# Tuning a minibinder against a DUF4286 family protein

The starting design was a helical minibinder of 66 residues, modelled against a DUF4286 family protein from Emticicia.

Target sequence: MKKLALLLLIGFMAYQPSYAQKDAYVIMDIVKVKNGLWNEALYFFENNWKLYREDAIKQGIISSYKLLVNKADSVSNNIVLITEYPDSLSYRKSEENFRPILKKFRPNGPAYLNEKKRNDFMEIVVFNSYRVWTDDKEKRK

Starting binder sequence: DPYEEARAVRNRDVDDADPEELVEEFMEEVGDEEAIRFVLKGYMLIGALSVDGYDEAIEALDEYVS

Here is the predicted structure of the unmutated complex.
């Protein structure tokens, strides 16, 4: 009985459609670091943005995140923030789904490294949404 | 394009801003309720607003358009 139940579970899991991955929905922000305040900017995103997304992954609210940095020269000075949702519905519910996460970790607003505030160390340059057209996950299937 | 205008105002200094004054300013410059909701949601999701700060801004927008 245990072996039969395990085989059925394995078969069920292996047969699961990847429907949600086909419709993945991506939010991308490009942020310019201002006034050379890289420590302040990175602290802010790591201790707020990333914190929320680690919990959101555990709950299945998002599929993945990436925080990219480019400080190769003073002209670049960018942070790229990428959040992948399983589908557009998951993104449309993101305010509802992230609300308890923010209340749990940051009920009194964001954490900052020092007295500098968001407008001192960053400027949002790009905010766009994307549907995933293709990736290597399709090749694995 | 109201979403393009909303992106332009996204970098405004909102520190210590009165929610009603902020909403009036956004409506004057953008003029599209849904684009402003998009920006406010973005602020919350990147961590720039607390839930309470977001709720105050949304309440002010709801009153403005009522």

Binder helix 1 lay against the target's strands, where its Arg10 paired with target Asp29 and rested on Ile124 and Phe127. Helix 3 spanned those strands and a helical surface, setting binder Leu45 against target Ser94 and Phe98. From helix 4, binder Val51, Tyr54 and Asp55 met the target between Glu95 and Lys103. All structures, and the effects of all changes, were computed rather than measured.

Each step was compared with the reference, the best design up to that point.

Step 1. The sequence containing F38M and G42R was predicted to bind more tightly and became the reference. In helix 3, Gly42 had made no steady contact, whereas Arg42 lay against target Ile27 and Phe127, formed a salt bridge with Asp29 and hydrogen-bonded to the Asn128 backbone. Binder position 38 let go of target Phe127 as binder Val39 took it up. A long, positive side chain plausibly suited this mixed nonpolar and acidic patch, although the two changes were not separated.

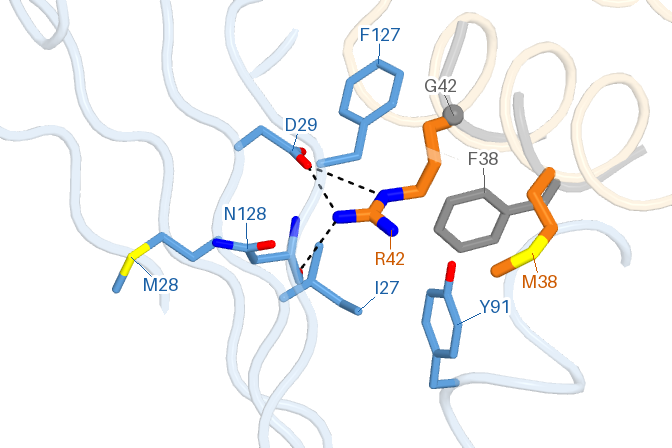
G42R and F38M near target Ile27, Asp29, Phe127 and Asn128, with old side chains gray, new ones orange and target residues blue. Throughout, dashed lines are the polar contacts of just the one model drawn; the text follows the consensus of the predictions, so the two can differ.

Step 2. Benchmarked against the reference, the R12K/S50L variant ranked far lower for predicted binding and was discarded. In helix 1, Lys12 lost the backbone hydrogen bonds that Arg12 had made to target Arg118 and Asn119. In the loop after helix 3, Leu50 pressed against target Gly109, which serine had only grazed. Either the lost bonds or the added bulk could have been responsible.

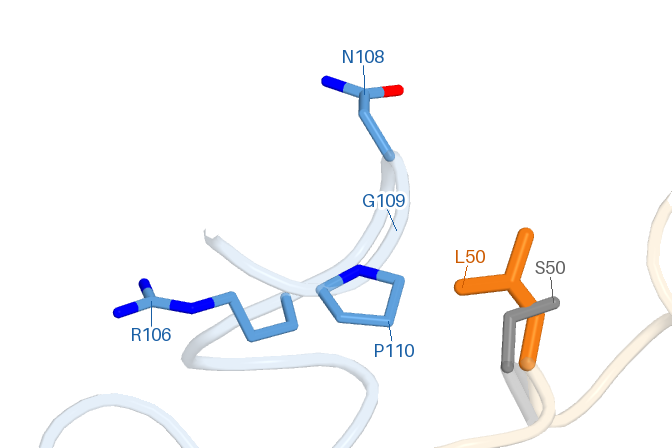
S50L beside target Arg106, Asn108, Gly109 and Pro110.

Step 3. D13N with S50L greatly weakened predicted binding, so the reference stood. Binder loop residue Asn13 settled against target Asn119, and Leu50 met target Asn108 and Gly109, while binder Arg7 lost its salt bridge to target Glu123. Suspicion fell on the leucine, the change shared with the previous step.

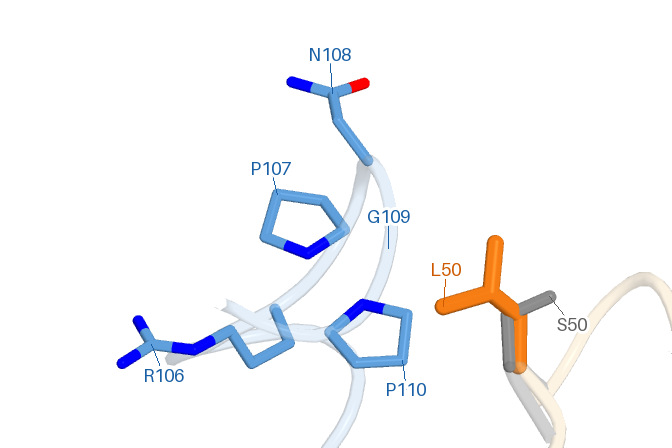
S50L beside the target segment from Arg106 to Pro110.

Step 4. The D13N/Y43F/S50L variant was dropped, with far worse computed binding. Without its hydroxyl, the ring at position 43 in helix 3 shifted from target Phe127 to Ile124, and binder Val39 also left Phe127. Binder Asn13 only brushed target Asn119. Leu50 again lay on target Gly109, suggesting that closer contact with this loop was no advantage.

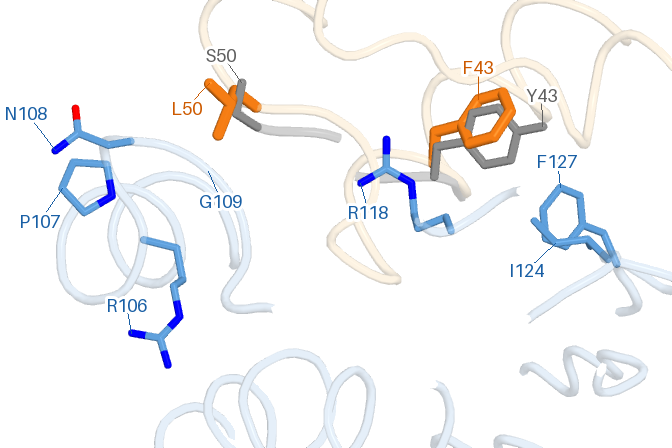
Y43F and S50L with target Gly109, Arg118, Ile124 and Phe127.

Step 5. The sequence containing L45F and I46M was predicted to bind more loosely and was set aside. Both helix 3 residues reached further: Phe45 added target Glu95, while Met46 exchanged target Trp49 for Asp29, Phe45 and Phe127. However, binder Lys41 lost its hold on target Tyr91. The new side chains may have disturbed the seating of the helix.

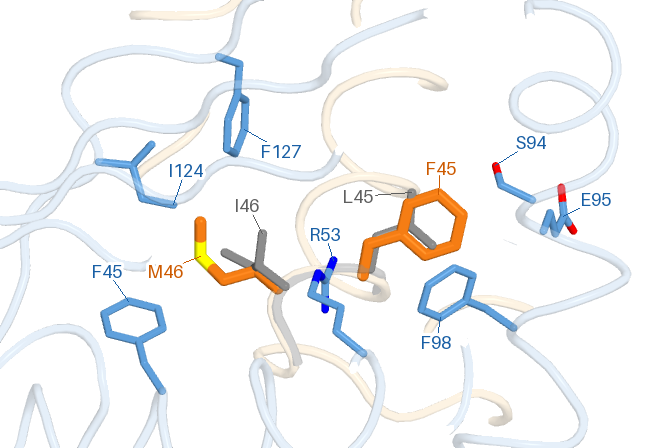
L45F and I46M among target Phe45, Arg53, Glu95, Phe98, Ile124 and Phe127.

Step 6. Against the reference, the N11H/R12Q variant ranked about equally for predicted binding and was not adopted. Neither new helix 1 residue held a steady contact, so backbone hydrogen bonds to target Arg118 and Asn119 disappeared. Binder Arg7 moved onto target Val126 and Phe127. Either the lost bonds mattered little or the rearrangement made up for them.

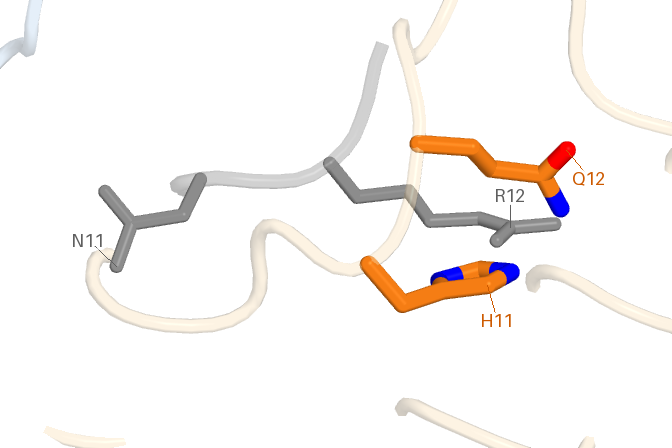
N11H and R12Q, with the old binder laid onto the new pose and no target residue near enough to draw.

Step 7. R12K, Y43F and S50L together weakened predicted binding and were not kept. Binder Lys12 retained a backbone hydrogen bond to target Arg118, but Phe43 left target Phe127, and Leu50 again leaned on target Asn108 and Gly109. New contacts from binder Tyr3 to target Asn128 and Ser129 did not rescue the design. Every variant with Leu50 had fared poorly, although none tested it alone.

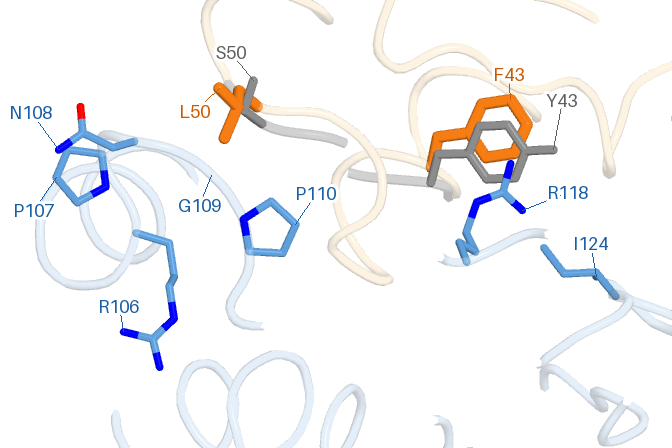
S50L and Y43F with target Asn108, Gly109, Arg118 and Ile124.

Step 8. The R7Y/D13N/A48L variant brought no clear gain or loss in predicted binding, and the reference stayed. In helix 1, Tyr7 gave up arginine's salt bridge to target Glu123 and hydrogen bond to the Val125 backbone. In the binder's loops, Leu48 extended beyond target Arg118 to the nonpolar Phe44 and Met122, and Asn13 rested on target Asn119. These gains and losses may have cancelled.

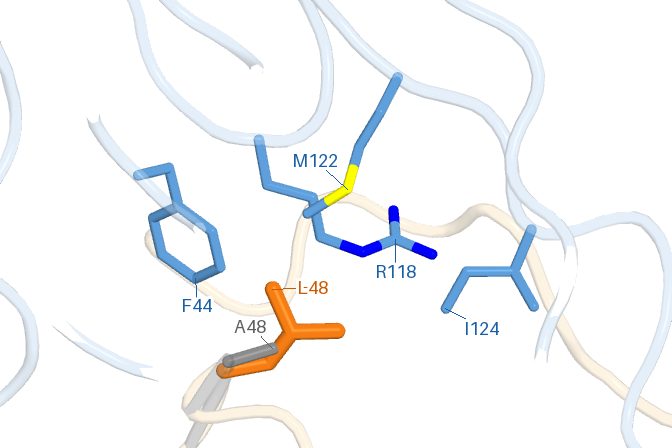
A48L beside target Phe44, Arg118, Met122 and Ile124.

Step 9. The sequence containing L45Y and I46K was predicted to bind far more loosely and was rejected. It could not be placed reliably on the target, so no new contacts explained the result. Binder Leu45 had lain against target Ser94 and Phe98, and Ile46 against target Trp49 and Ile124. A bulky phenol and a charged amine were probably poor matches for these largely nonpolar sites.

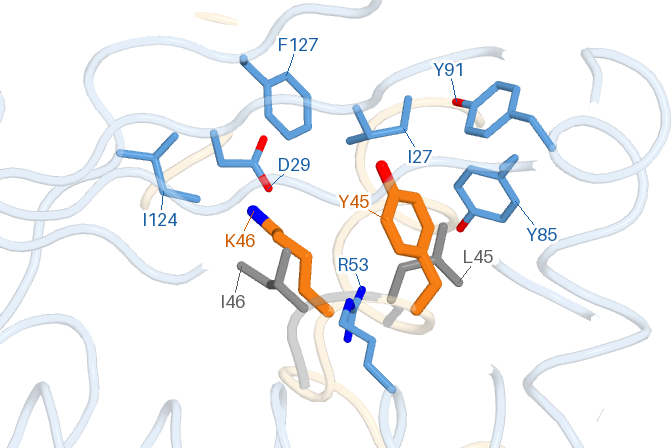
L45Y and I46K with target Asp29, Arg53, Tyr85, Tyr91, Ile124 and Phe127.

Step 10. Compared with the reference, the E5L/A8E/R42A variant ranked lower for predicted binding and was discarded. Positions 5 and 8 in helix 1 had no steady target contact before or after. Ala42, however, lost all of arginine's interactions with target Ile27, Asp29, Phe127 and Asn128. That truncation was the likeliest cause, though indirect effects of the other changes could not be excluded.

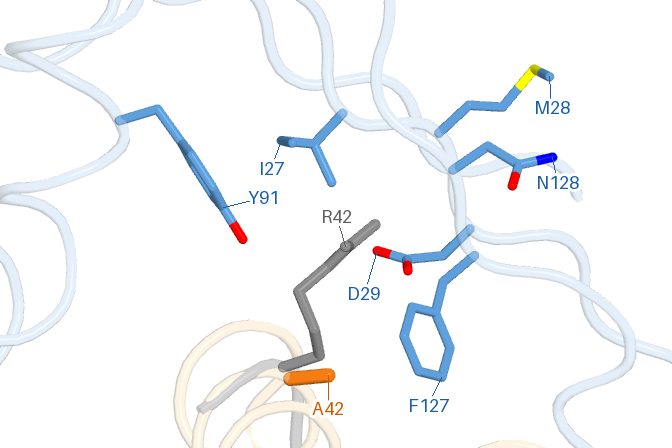
R42A opposite target Ile27, Asp29, Phe127 and Asn128.

Step 11. R10M, R12K and M44L together strengthened predicted binding, giving a new reference. Binder position 10 withdrew from the target strand and made a backbone hydrogen bond to target Arg118. Binder Arg7 took its place, leaving target Glu123 to lie along Ile124 and Phe127 and bond to the Ile124 backbone. Lys12 only skimmed target Asn119, and in helix 3 Leu44 kept target Leu102 while releasing Glu95. The handover between arginines may have helped, as may the more compact leucine, but the gain belonged to the set.

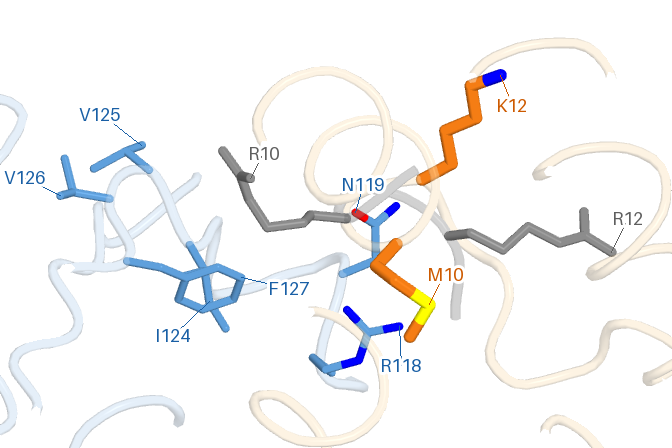
R10M and R12K near target Arg118, Asn119, Ile124 and Phe127.

Step 12. The I46L/G47M/V51A variant was dropped, with much worse modelled binding. In the binder loop, Met47 reached target Phe44, Tyr52, Leu102 and Pro110, among others. Meanwhile Leu46 traded target Trp49 for Asp29, Ala51 in helix 4 lost target Arg99 and Leu102, and binder Arg7 slipped off target Ile124. Filling space apparently did not offset these losses, and the loop may also have needed glycine's flexibility.

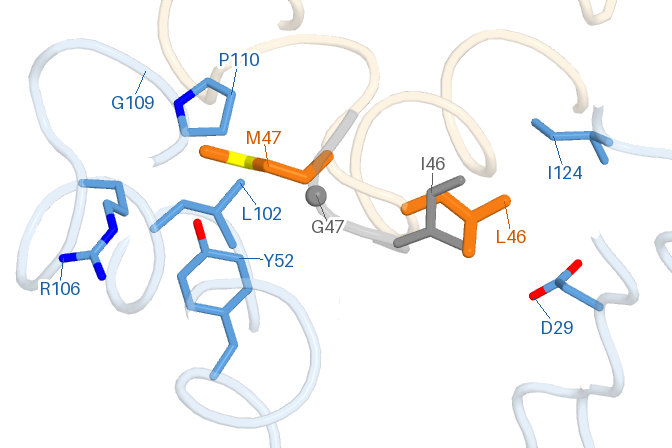
G47M and I46L among target Asp29, Tyr52, Leu102, Pro110 and Ile124.

Step 13. The sequence containing L44H and V51D was predicted to bind more loosely and was not retained. Binder His44 hydrogen-bonded to target Glu95, and Asp51 formed a salt bridge with target Arg99 but lost Lys103. Both polar side chains still lay against target Leu102. The cost of shedding water beside that nonpolar residue may have outweighed the new bonds.

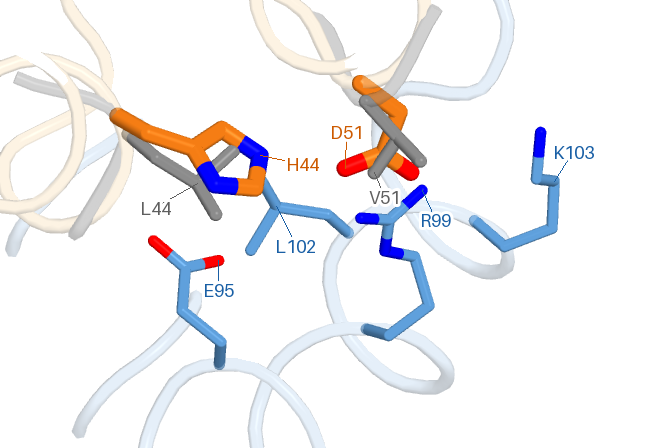
V51D and L44H facing target Glu95, Arg99, Leu102 and Lys103.

Step 14. Benchmarked against the reference, the M10R/R42G variant ranked lower for predicted binding and was set aside. Binder Arg10 returned to target Ile124 and Phe127, while Arg7 lost its grip on that Ile124. Gly42 could reach neither target Asp29 nor Asn128. As in step 10, removing Arg42 accompanied a decline, and another arginine on helix 1 appeared to be no substitute.

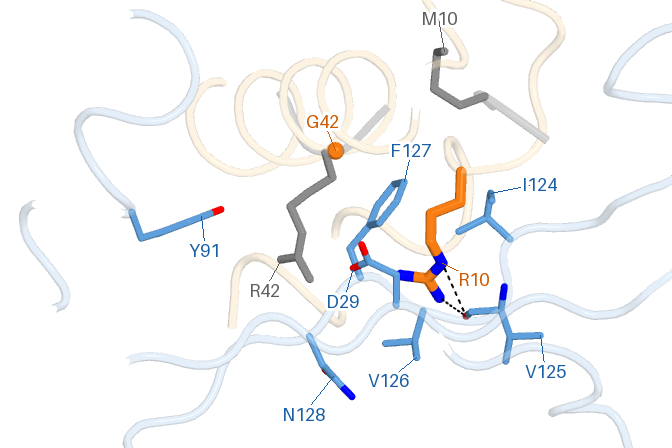
M10R and R42G with target Asp29 and the segment from Ile124 to Asn128.

Step 15. I46L, S50D and Y54P together weakened computed binding, leaving the reference in place. Binder Leu46 again lost target Trp49, while Asp50 remained at the fringe of the target loop around Gly109. Pro54 kept little of tyrosine's contact with target Glu95. Because proline lacks a backbone amide hydrogen, it may also have distorted helix 4.

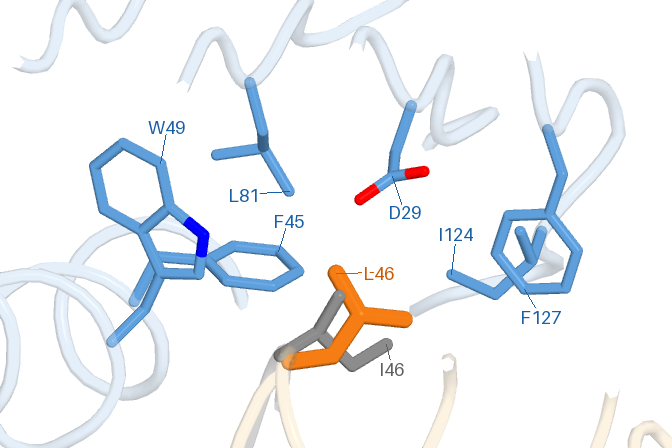
I46L among target Asp29, Trp49, Ile124 and Phe127.

Step 16. The D15H/A48E/L49E variant was dropped, its predicted binding being far worse. The salt bridge to target Arg118 passed from binder Asp15 to Glu48, and His15 lay on target Lys117 instead. Glu48 also brought a charge against the nonpolar target Phe44 and Met122, where leucine had been tolerated in step 8. Glu49 scarcely met the target, so any harm there was probably to the binder's own loop. Binder Arg7 also lost its hydrogen bonds to the target strand.

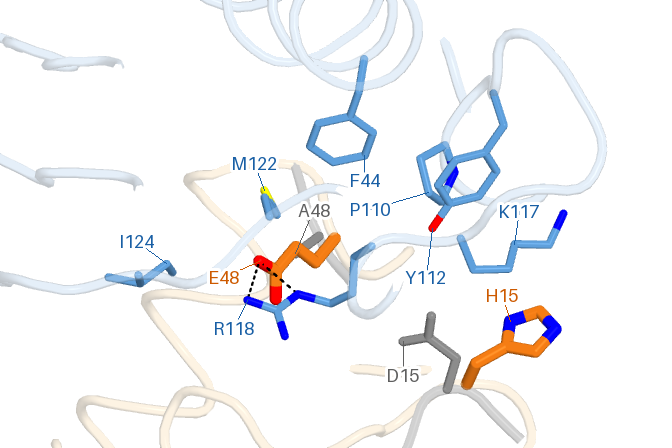
A48E and D15H near target Phe44, Lys117, Arg118 and Met122.

Step 17. The sequence containing Y43F, L44M and Y54K was predicted to bind more loosely and was discarded. Binder Met44 added contacts with target Glu95 and Arg99, and Lys54 formed a salt bridge with that glutamate. Yet Phe43 lost target Ile124 and Phe127, and binder Arg7 loosened from the same strand. Every variant with Phe43 had lost that residue's contact with target Phe127, suggesting that tyrosine positioned the ring better.

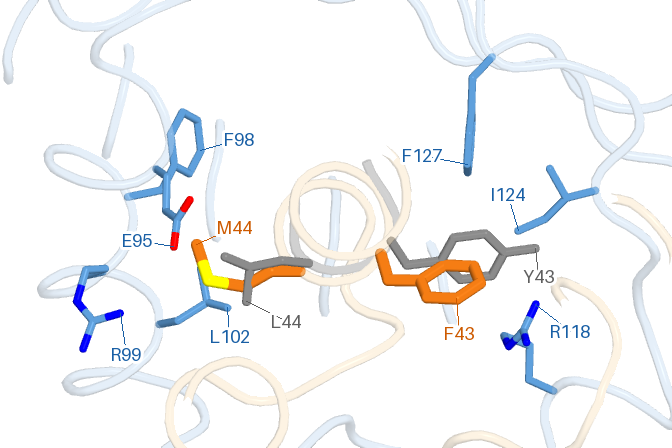
L44M and Y43F with target Glu95, Arg99, Leu102, Ile124 and Phe127.

Step 18. Against the reference, the D13N/V14S variant ranked higher for predicted binding and replaced it. In the loop after helix 1, Asn13 made a backbone hydrogen bond to target Arg118, while Ser14 only brushed target Arg118 and Asn119. Neighbouring binder Asp15 gained packing and a hydrogen bond with target Tyr112. The pair probably helped the loop settle, but D13N had appeared earlier in neutral and much poorer variants and could not be credited alone.

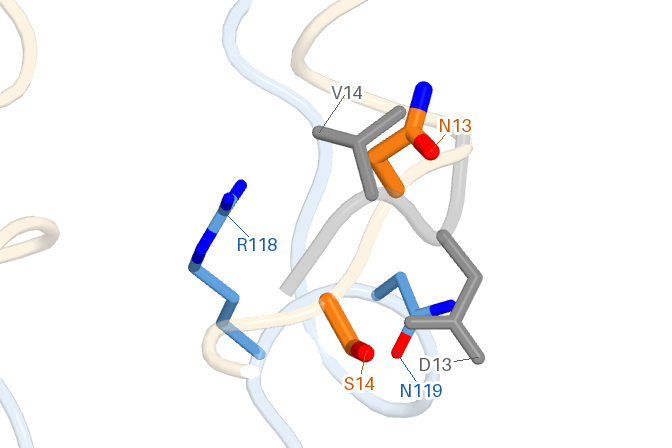
V14S and D13N beside target Arg118 and Asn119.

The best design came from step 18 and carried R10M, R12K, D13N, V14S, F38M, G42R and M44L. It ranked far above the start for predicted binding, and its interface was modelled with confidence.

Final binder sequence: DPYEEARAVMNKNSDDADPEELVEEFMEEVGDEEAIRMVLKRYLLIGALSVDGYDEAIEALDEYVS

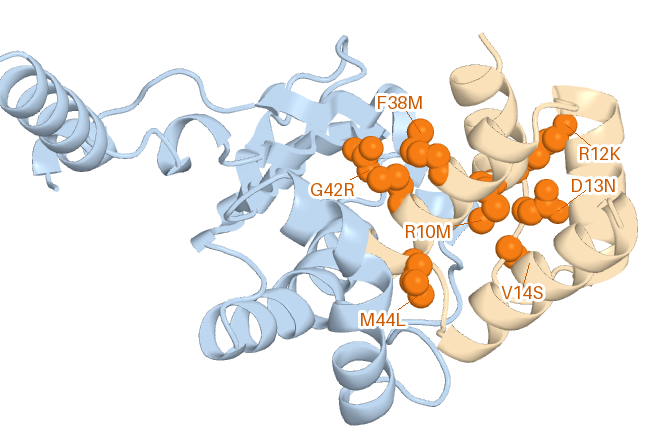
The whole final complex, with the target pale blue, the binder pale orange and side chains that differ from the start as orange spheres.

On the target's strands, the predictions favored long side chains that combined packing with hydrogen bonds to the backbone. Binder Arg42 did this while pairing with target Asp29, and binder Arg7 did so along target Ile124 and Val125. Binder Met38, Val39 and Tyr43 completed the cover over target Phe127. On the helical surface, modest aliphatic side chains were preferred: binder Leu45 on target Phe98, Ile46 on target Trp49, and Leu44 and Val51 on target Leu102. Polar groups served around this core, with binder Tyr54 and Asp55 meeting target Glu95 and Arg99, and the binder loop from Asn13 to Asp15 meeting target Tyr112 and Arg118.

The predictions disfavored variants that removed binder Arg42, placed leucine at 50, replaced Tyr43 or Tyr54, enlarged Leu45 or Gly47, or reshaped Ile46. The same held for polar or charged side chains at binder positions 44, 48 and 51. Since changes came in groups, each of these preferences remained an inference. Overall, added bulk or a new salt bridge tended not to improve predicted binding when it disturbed the existing nonpolar fit or the hydrogen bonds along the target's strand.